# Shaping a minibinder to an ASCH domain

The target is an ASCH domain-containing protein, represented here by a chain that may be only one domain of it.

Target sequence: MPKRIWFKPDCIKWIREGIKTTTFRNTKRNGVYDVAKGSWFNATPIGLRLKLTPTNLMSGENVINKHYEIEGQFKSPQEFRGWLEKVGLELPTAGWLNEIKVLTRGE

The binder is a helical miniprotein of 70 residues.

Starting design: MKEEFLEFIRKAPPGQYALIYRFAKAFAKETGKTLAPSEEDLDKEQLVVMAEESEDEGFMRFLLREMRKQ

Backbone model:
């Protein structure tokens, strides 16, 4: 059974559209993942299956400044920062940039 | 309650993730629930999204209470 991974709703949209091709996490993500909705005890796969491949350990600041175009639909580092604040996220100080390959699109 | 839980999760440093997982596992065992995430894959985005989608008030109260004792 594949591992599960959660994304903000905007990120799911961007992954399906082919805009978001990486996800930056505090750990390596290697293998097949089912994108899930729900919480700790009621998670349900949404039919979106991904192959994740770690590429590089890097700083969150570097991700914002150099990889915003592939982390989401962002035209500038400033737009990425603004979105992070809006949705209540912050990137880890250091983490792994993981490539996303869509295996099963779902809808 | 939910806003307080979200604030806690948003502010939790990575060093707390293992402990958060252990309490979630304990709650699942005590209540007969199945725990969905694995410990190795916990990260801030996953925790925040799961907190935003949480409807289990018992779990949220339990986790806040136990983490504040630390």
């Amino acid at each position: 059974m594949p591992k599960r991974i959660w994304f903000k709703p905007d990120c799911i949209k961007w992954i399906r559209e082919g805009i978001k091709t990486t996800t930056f996490r505090n750990t390596k993500r290697n293998g097949v993942y089912d994108v899930a909705k729900g919480s700790w005890f009621n998670a349900t796969p949404i039919g979106l299956r991904l192959k994740l491949t770690p590429t590089n350990l890097m700083s969150g600041e570097n991700v914002i400044n150099k990889h915003y175009e592939i982390e989401g639909q962002f035209k500038s580092p400033q737009e990425f920062r603004g979105w992070l604040e809006k949705v209540g996220l912050e990137l880890p100080t250091a983490g792994w940039l993981n490539e996303i390959k869509v295996l099963t699109r779902g809808e | 309650m939910k806003e307080e839980f979200l604030e806690f999760i948003r502010k939790a440093p990575p060093g707390q993730y293992a402990l958060i997982y252990r309490f979630a596992k304990a709650f699942a065992k005590e209540t007969g629930k199945t725990l969905a995430p694995s410990e190795e894959d916990l990260d801030k985005e996953q925790l925040v999204v799961m907190a935003e989608e949480s409807e289990d008030e018992g779990f949220m109260r339990f986790l806040l209470r136990e983490m504040r004792k630390q």

The site on the target consists mostly of loops. It includes the aromatic residues Trp6, Trp40 and Phe41, the positively charged Lys8, Arg25 and Arg29, and a stretch from Gly88 to Pro92. All structures and binding effects below are computed predictions, not measurements. Each substitution is made on the running best, which at first is the starting design.

## Design 1: V49L

Benchmarked against the running best, V49L ranks lower for predicted binding. Val49, in the binder's third helix, rests against target Trp6 and Lys8. Leucine keeps these contacts and reaches target Phe7, but binder Glu45 loses its hydrogen bond to the backbone of target Lys8, among other shifts. The longer side chain may gain its contact at its neighbors' expense.

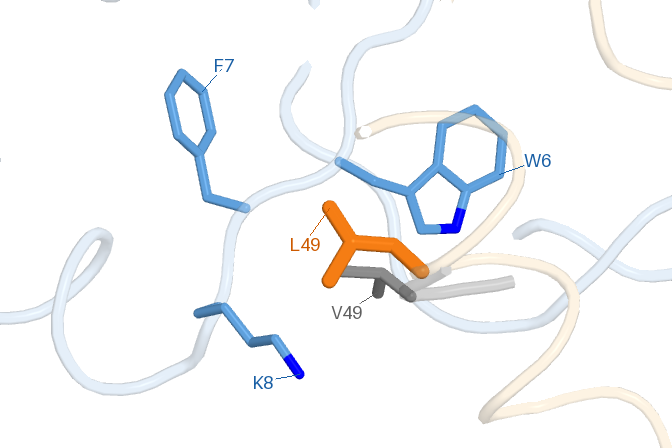
V49L near target Trp6, Phe7 and Lys8, with the old side chain gray, the new one orange and target residues blue. These views use one predicted model apiece and draw its polar contacts as dashes; the text goes by what most predictions agree on, which may be fewer bonds.

## Design 2: E52A

The model estimates that E52A diminishes binding. Glu52, a turn further along the same helix, forms a salt bridge with target Lys8. Alanine is short and uncharged and only grazes the lysine, so the lost charge pair is the likely cost.

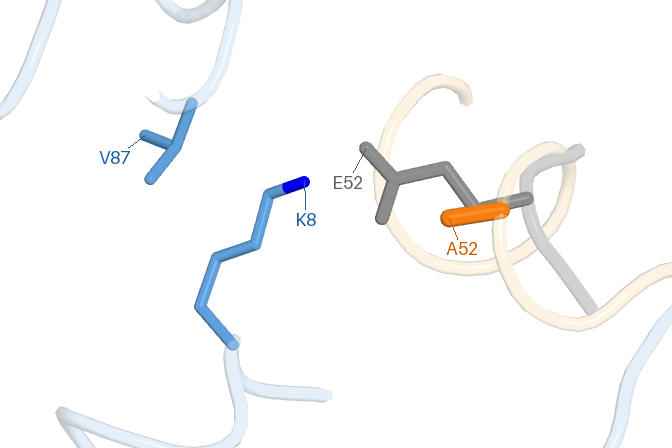
E52A near target Lys8 and Val87.

## Design 3: E52N

Computed binding places E52N below the running best. Asparagine at this binder position is polar but neutral, and makes only faint contact with target Lys8 and Val87. Polarity alone apparently cannot replace the reach and charge of glutamate.

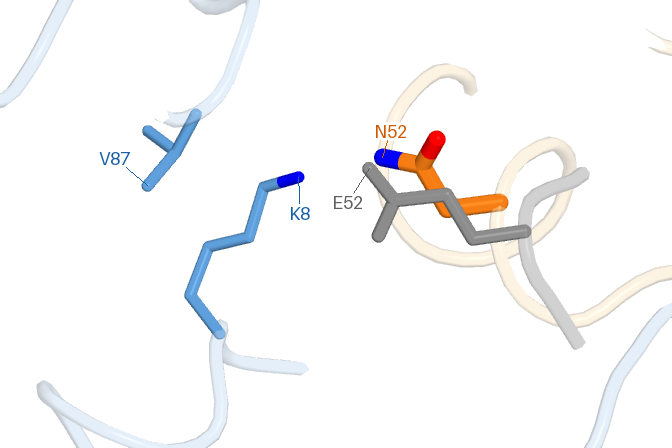
E52N near target Lys8 and Val87.

## Design 4: Y17N

Y17N produces weaker predicted binding. Tyr17, in the binder's second helix, lies at the very edge of the interface, just brushing target Asn26. Asparagine does the same, so the contacts do not explain the decline.

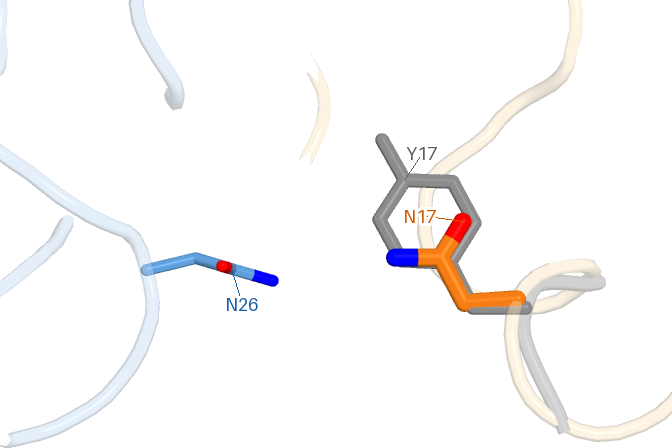
Y17N near target Asn26.

## Design 5: D56L

The D56L variant is expected to bind far more weakly than the running best. Asp56, in a binder loop, hardly meets target Phe41, whereas leucine lies against both Phe41 and Ser39. Meanwhile, the backbone of binder Met50 loses its hydrogen bond to target Ser39. The added bulk may disturb the local fit, or the loop may need aspartate to hold its shape.

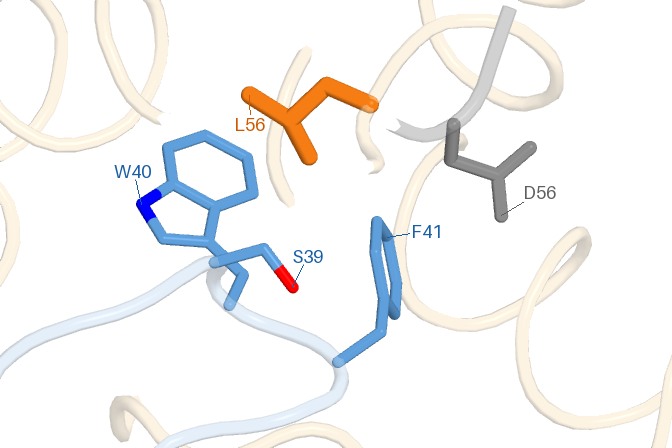
D56L near target Ser39, Trp40 and Phe41.

## Design 6: A24S

Compared with the running best, A24S ranks higher for predicted binding. Ala24, in the binder's second helix, sits against target Trp40. Serine adds a hydroxyl that hydrogen-bonds to this tryptophan, whose ring carries an NH donor. Binder Phe5 and Ala51 also come into contact with Trp40, while Ile20 loses contact. Supplying a polar partner with little extra bulk probably accounts for the gain. A24S is carried forward.

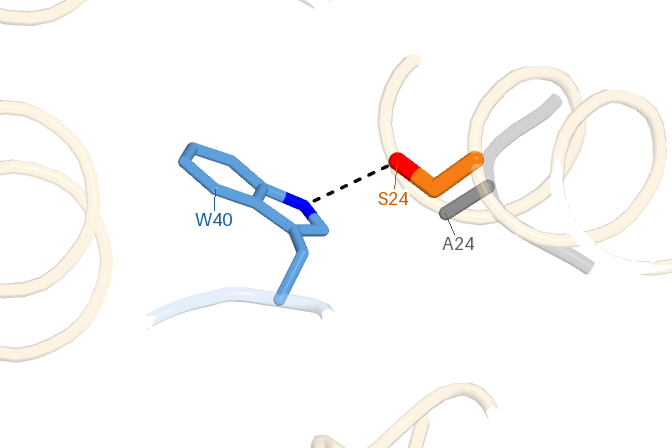
A24S near target Trp40.

## Design 7: E52P

The model estimates that E52P greatly diminishes binding. Proline gives up the salt bridge to target Lys8 and finds no stable contact of its own. Nearby, binder Met50 and Glu53 lose their hydrogen bonds to target Ser39 and Gly38. Because proline lacks a backbone NH, it may distort the helix, which would explain a larger penalty than with alanine or asparagine.

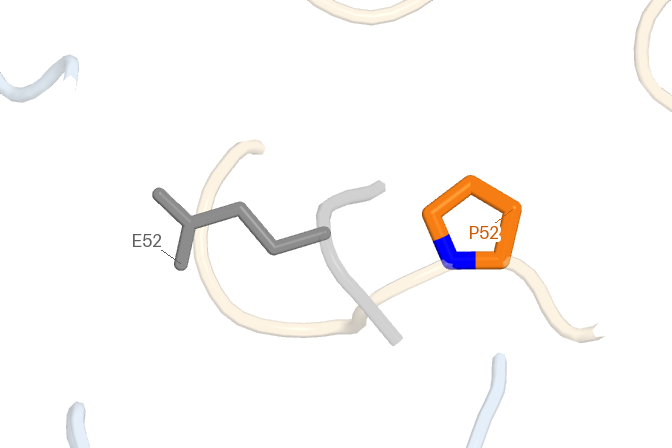
E52P, with the old binder laid onto the new pose and no target residue close enough to be drawn.

## Design 8: L35Q

Computed binding places L35Q far below the running best. Leu35, in the loop after the binder's second helix, lies across target Trp40 and Phe41. Glutamine keeps the Phe41 contact and hydrogen-bonds to the backbone of target Ala43, but leaves Trp40. The backbone hydrogen bond between binder Ala36 and target Trp40 also disappears. New polar contacts seem a poor exchange for a hydrophobic side chain that seats the loop on both rings.

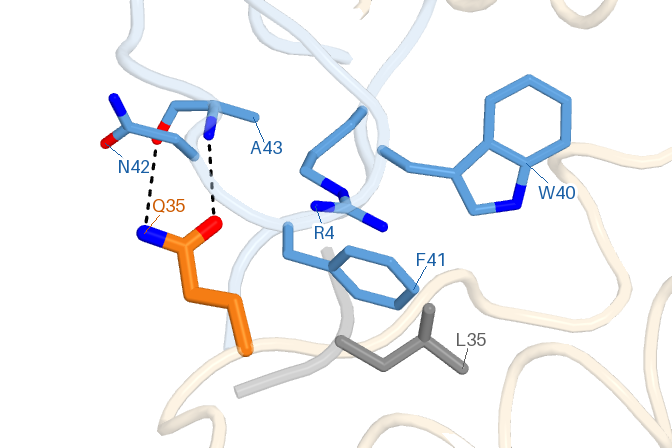
L35Q near target Arg4, Trp40, Phe41, Asn42 and Ala43.

## Design 9: E45R

E45R produces weaker predicted binding. Glu45, early in the binder's third helix, pairs with target Arg25 and hydrogen-bonds to the backbone of target Lys8. Arginine still touches target Arg25 and Leu89, but loses both polar interactions and brings positive charge close to target Lys20 and Arg25. Attraction has probably become repulsion.

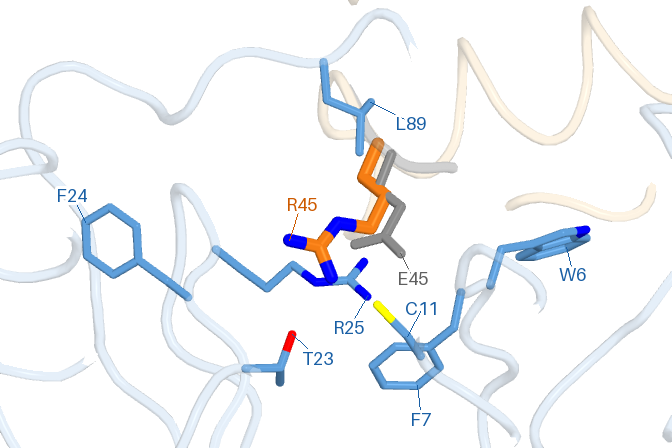
E45R near target Trp6, Phe7, Cys11, Thr23, Phe24, Arg25 and Leu89.

## Design 10: A51I

The A51I variant is expected to bind far more weakly than the running best. Ala51, in the binder's third helix, lies against target Trp40. With isoleucine there, the complex cannot be modeled reliably, so no new contacts can be described. A lack of room for the branched side chain is plausible but remains a guess.

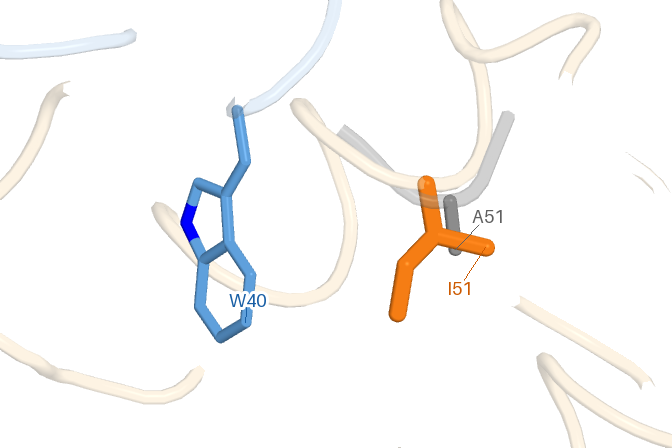
A51I near target Trp40.

## Design 11: S24T

Benchmarked against the running best, S24T ranks lower for predicted binding. Threonine at binder position 24 touches target Trp40 and Phe41, but does not make serine's hydrogen bond to Trp40. Its extra methyl group may keep the hydroxyl from pointing at the ring NH. Having the same functional group does not guarantee the same interaction.

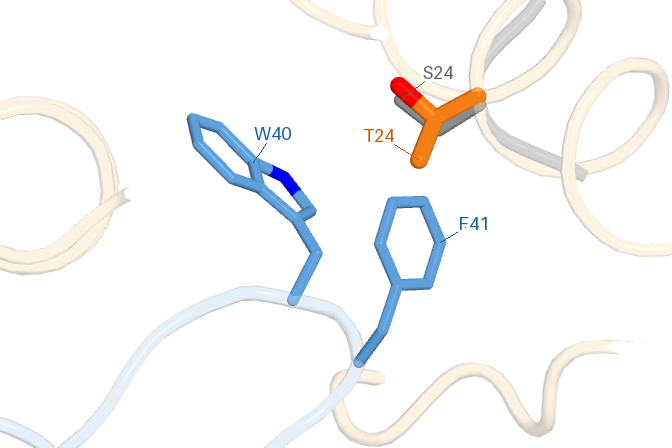
S24T near target Trp40 and Phe41.

## Design 12: A28L

The model estimates that A28L sharply diminishes binding. Ala28, in the binder's second helix, meets target Phe41, and leucine does too. Other contacts shift: binder Asp41 gains a salt bridge with target Lys3, and binder Met50 loses its hydrogen bond to target Ser39. This suggests that the larger side chain forces the partners to readjust where alanine already fits.

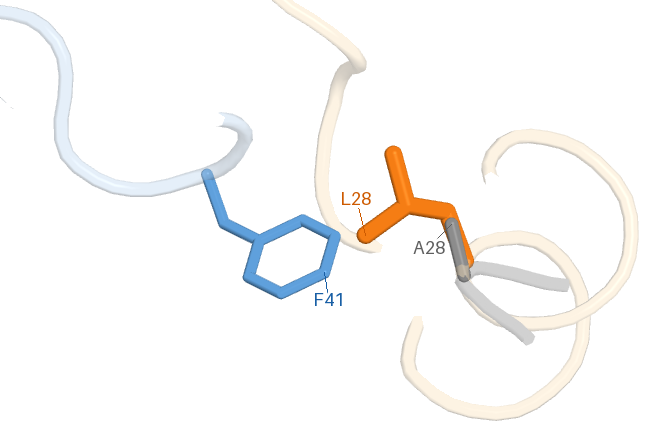
A28L near target Phe41.

## Design 13: K44Y

Computed binding places K44Y above the running best. Lys44, near the start of the binder's third helix, only skims target Leu89 and Glu90. Tyrosine spreads over target Leu89, Glu90, Leu91 and Pro92 and hydrogen-bonds to the backbone of target Phe24. Its own backbone bonds to target Asn26, in place of binder Leu42. A broad ring with a polar tip appears well suited to this previously underused surface. K44Y joins A24S in the running best.

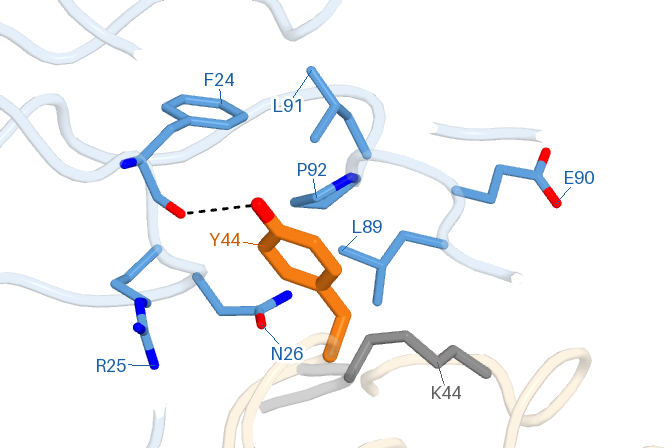
K44Y near target Phe24, Arg25, Asn26, Leu89, Glu90, Leu91 and Pro92.

## Design 14: A51V

A51V produces much weaker predicted binding. Valine retains alanine's contact with target Trp40, but binder Ile9 loses contact with that ring and binder Met50 comes away from target Ser39. Together with the isoleucine result, this suggests that binder position 51 has little room for a branched side chain.

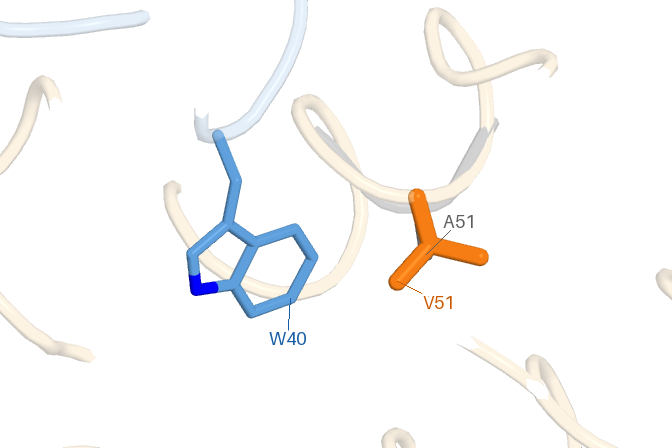
A51V near target Trp40.

## Design 15: Q46T

The Q46T variant is expected to bind more strongly than the running best. Gln46, in the binder's third helix, rests on target Trp6. Threonine preserves that contact and adds hydrogen bonds to the Trp6 backbone and to target Arg25. Elsewhere, binder Arg10 and Asp41 gain hydrogen bonds to the backbones of target Gly88 and Arg4, respectively, although Asp41 loses its salt bridge with target Arg29. The short side chain probably holds its hydroxyl within easy reach of both partners. Q46T is carried forward.

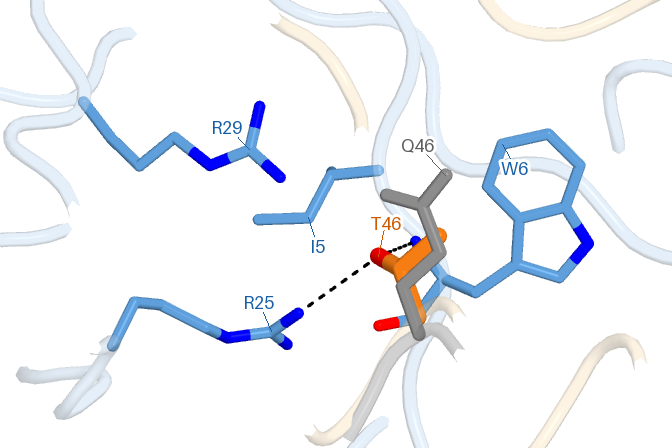
Q46T near target Ile5, Trp6, Arg25 and Arg29.

## Design 16: E53A

Compared with the running best, E53A ranks about equally for predicted binding. Glu53, late in the binder's third helix, hydrogen-bonds to the backbone of target Gly38. Alanine still touches Gly38, but that bond is lost, as is the one from binder Met50 to target Ser39. These bonds seem dispensable here, so losing the Met50 bond is unlikely to explain the earlier large declines by itself. The running best keeps Glu53.

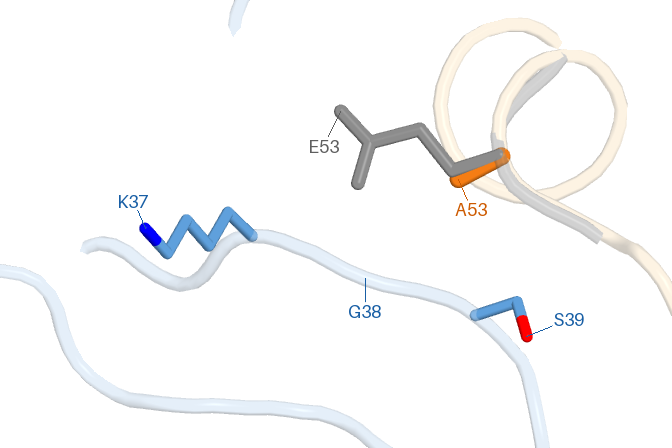
E53A near target Lys37, Gly38 and Ser39.

## What the target wants from a binder

The best design overall combines A24S, K44Y and Q46T. Its predicted binding is far better than that of the starting design, and its interface is modeled with confidence.

Final design: MKEEFLEFIRKAPPGQYALIYRFSKAFAKETGKTLAPSEEDLDYETLVVMAEESEDEGFMRFLLREMRKQ

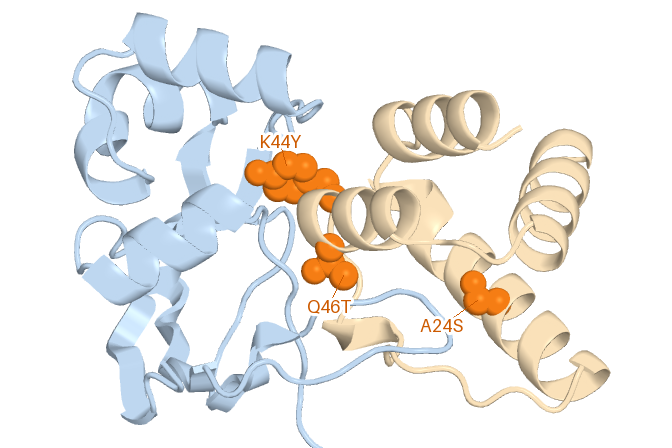
The whole final complex, with the target pale blue, the binder pale orange and the side chains that differ from the start as orange spheres.

Around target Trp40 and Phe41, the predictions favor a close, largely hydrophobic fit. Binder Leu35 spans both rings, Ala28 and Ala51 stay small, and Ser24 supplies a hydrogen bond. Binder Phe5, Phe27, Leu47, Met50 and Phe59 also line this region in the model, though they remain untested by substitution.

Along the binder's third helix, the predictions favor tyrosine at position 44 to cover target Leu89 through Pro92, threonine at 46 to link target Trp6 and Arg25, and valine over leucine at 49. Glutamates at binder positions 45 and 52 complement target Arg25 and Lys8, whereas position 53 tolerates alanine. At the margins, binder Tyr17 and Asp56 are worth keeping despite their slight contact.

The predictions disfavor extra bulk at binder positions 28, 49, 51 and 56, threonine at 24, glutamine at 35, positive charge at 45, and neutral residues at 52, especially proline. A larger side chain is favored only at position 44, where it finds open surface to cover and a hydrogen-bond partner within reach.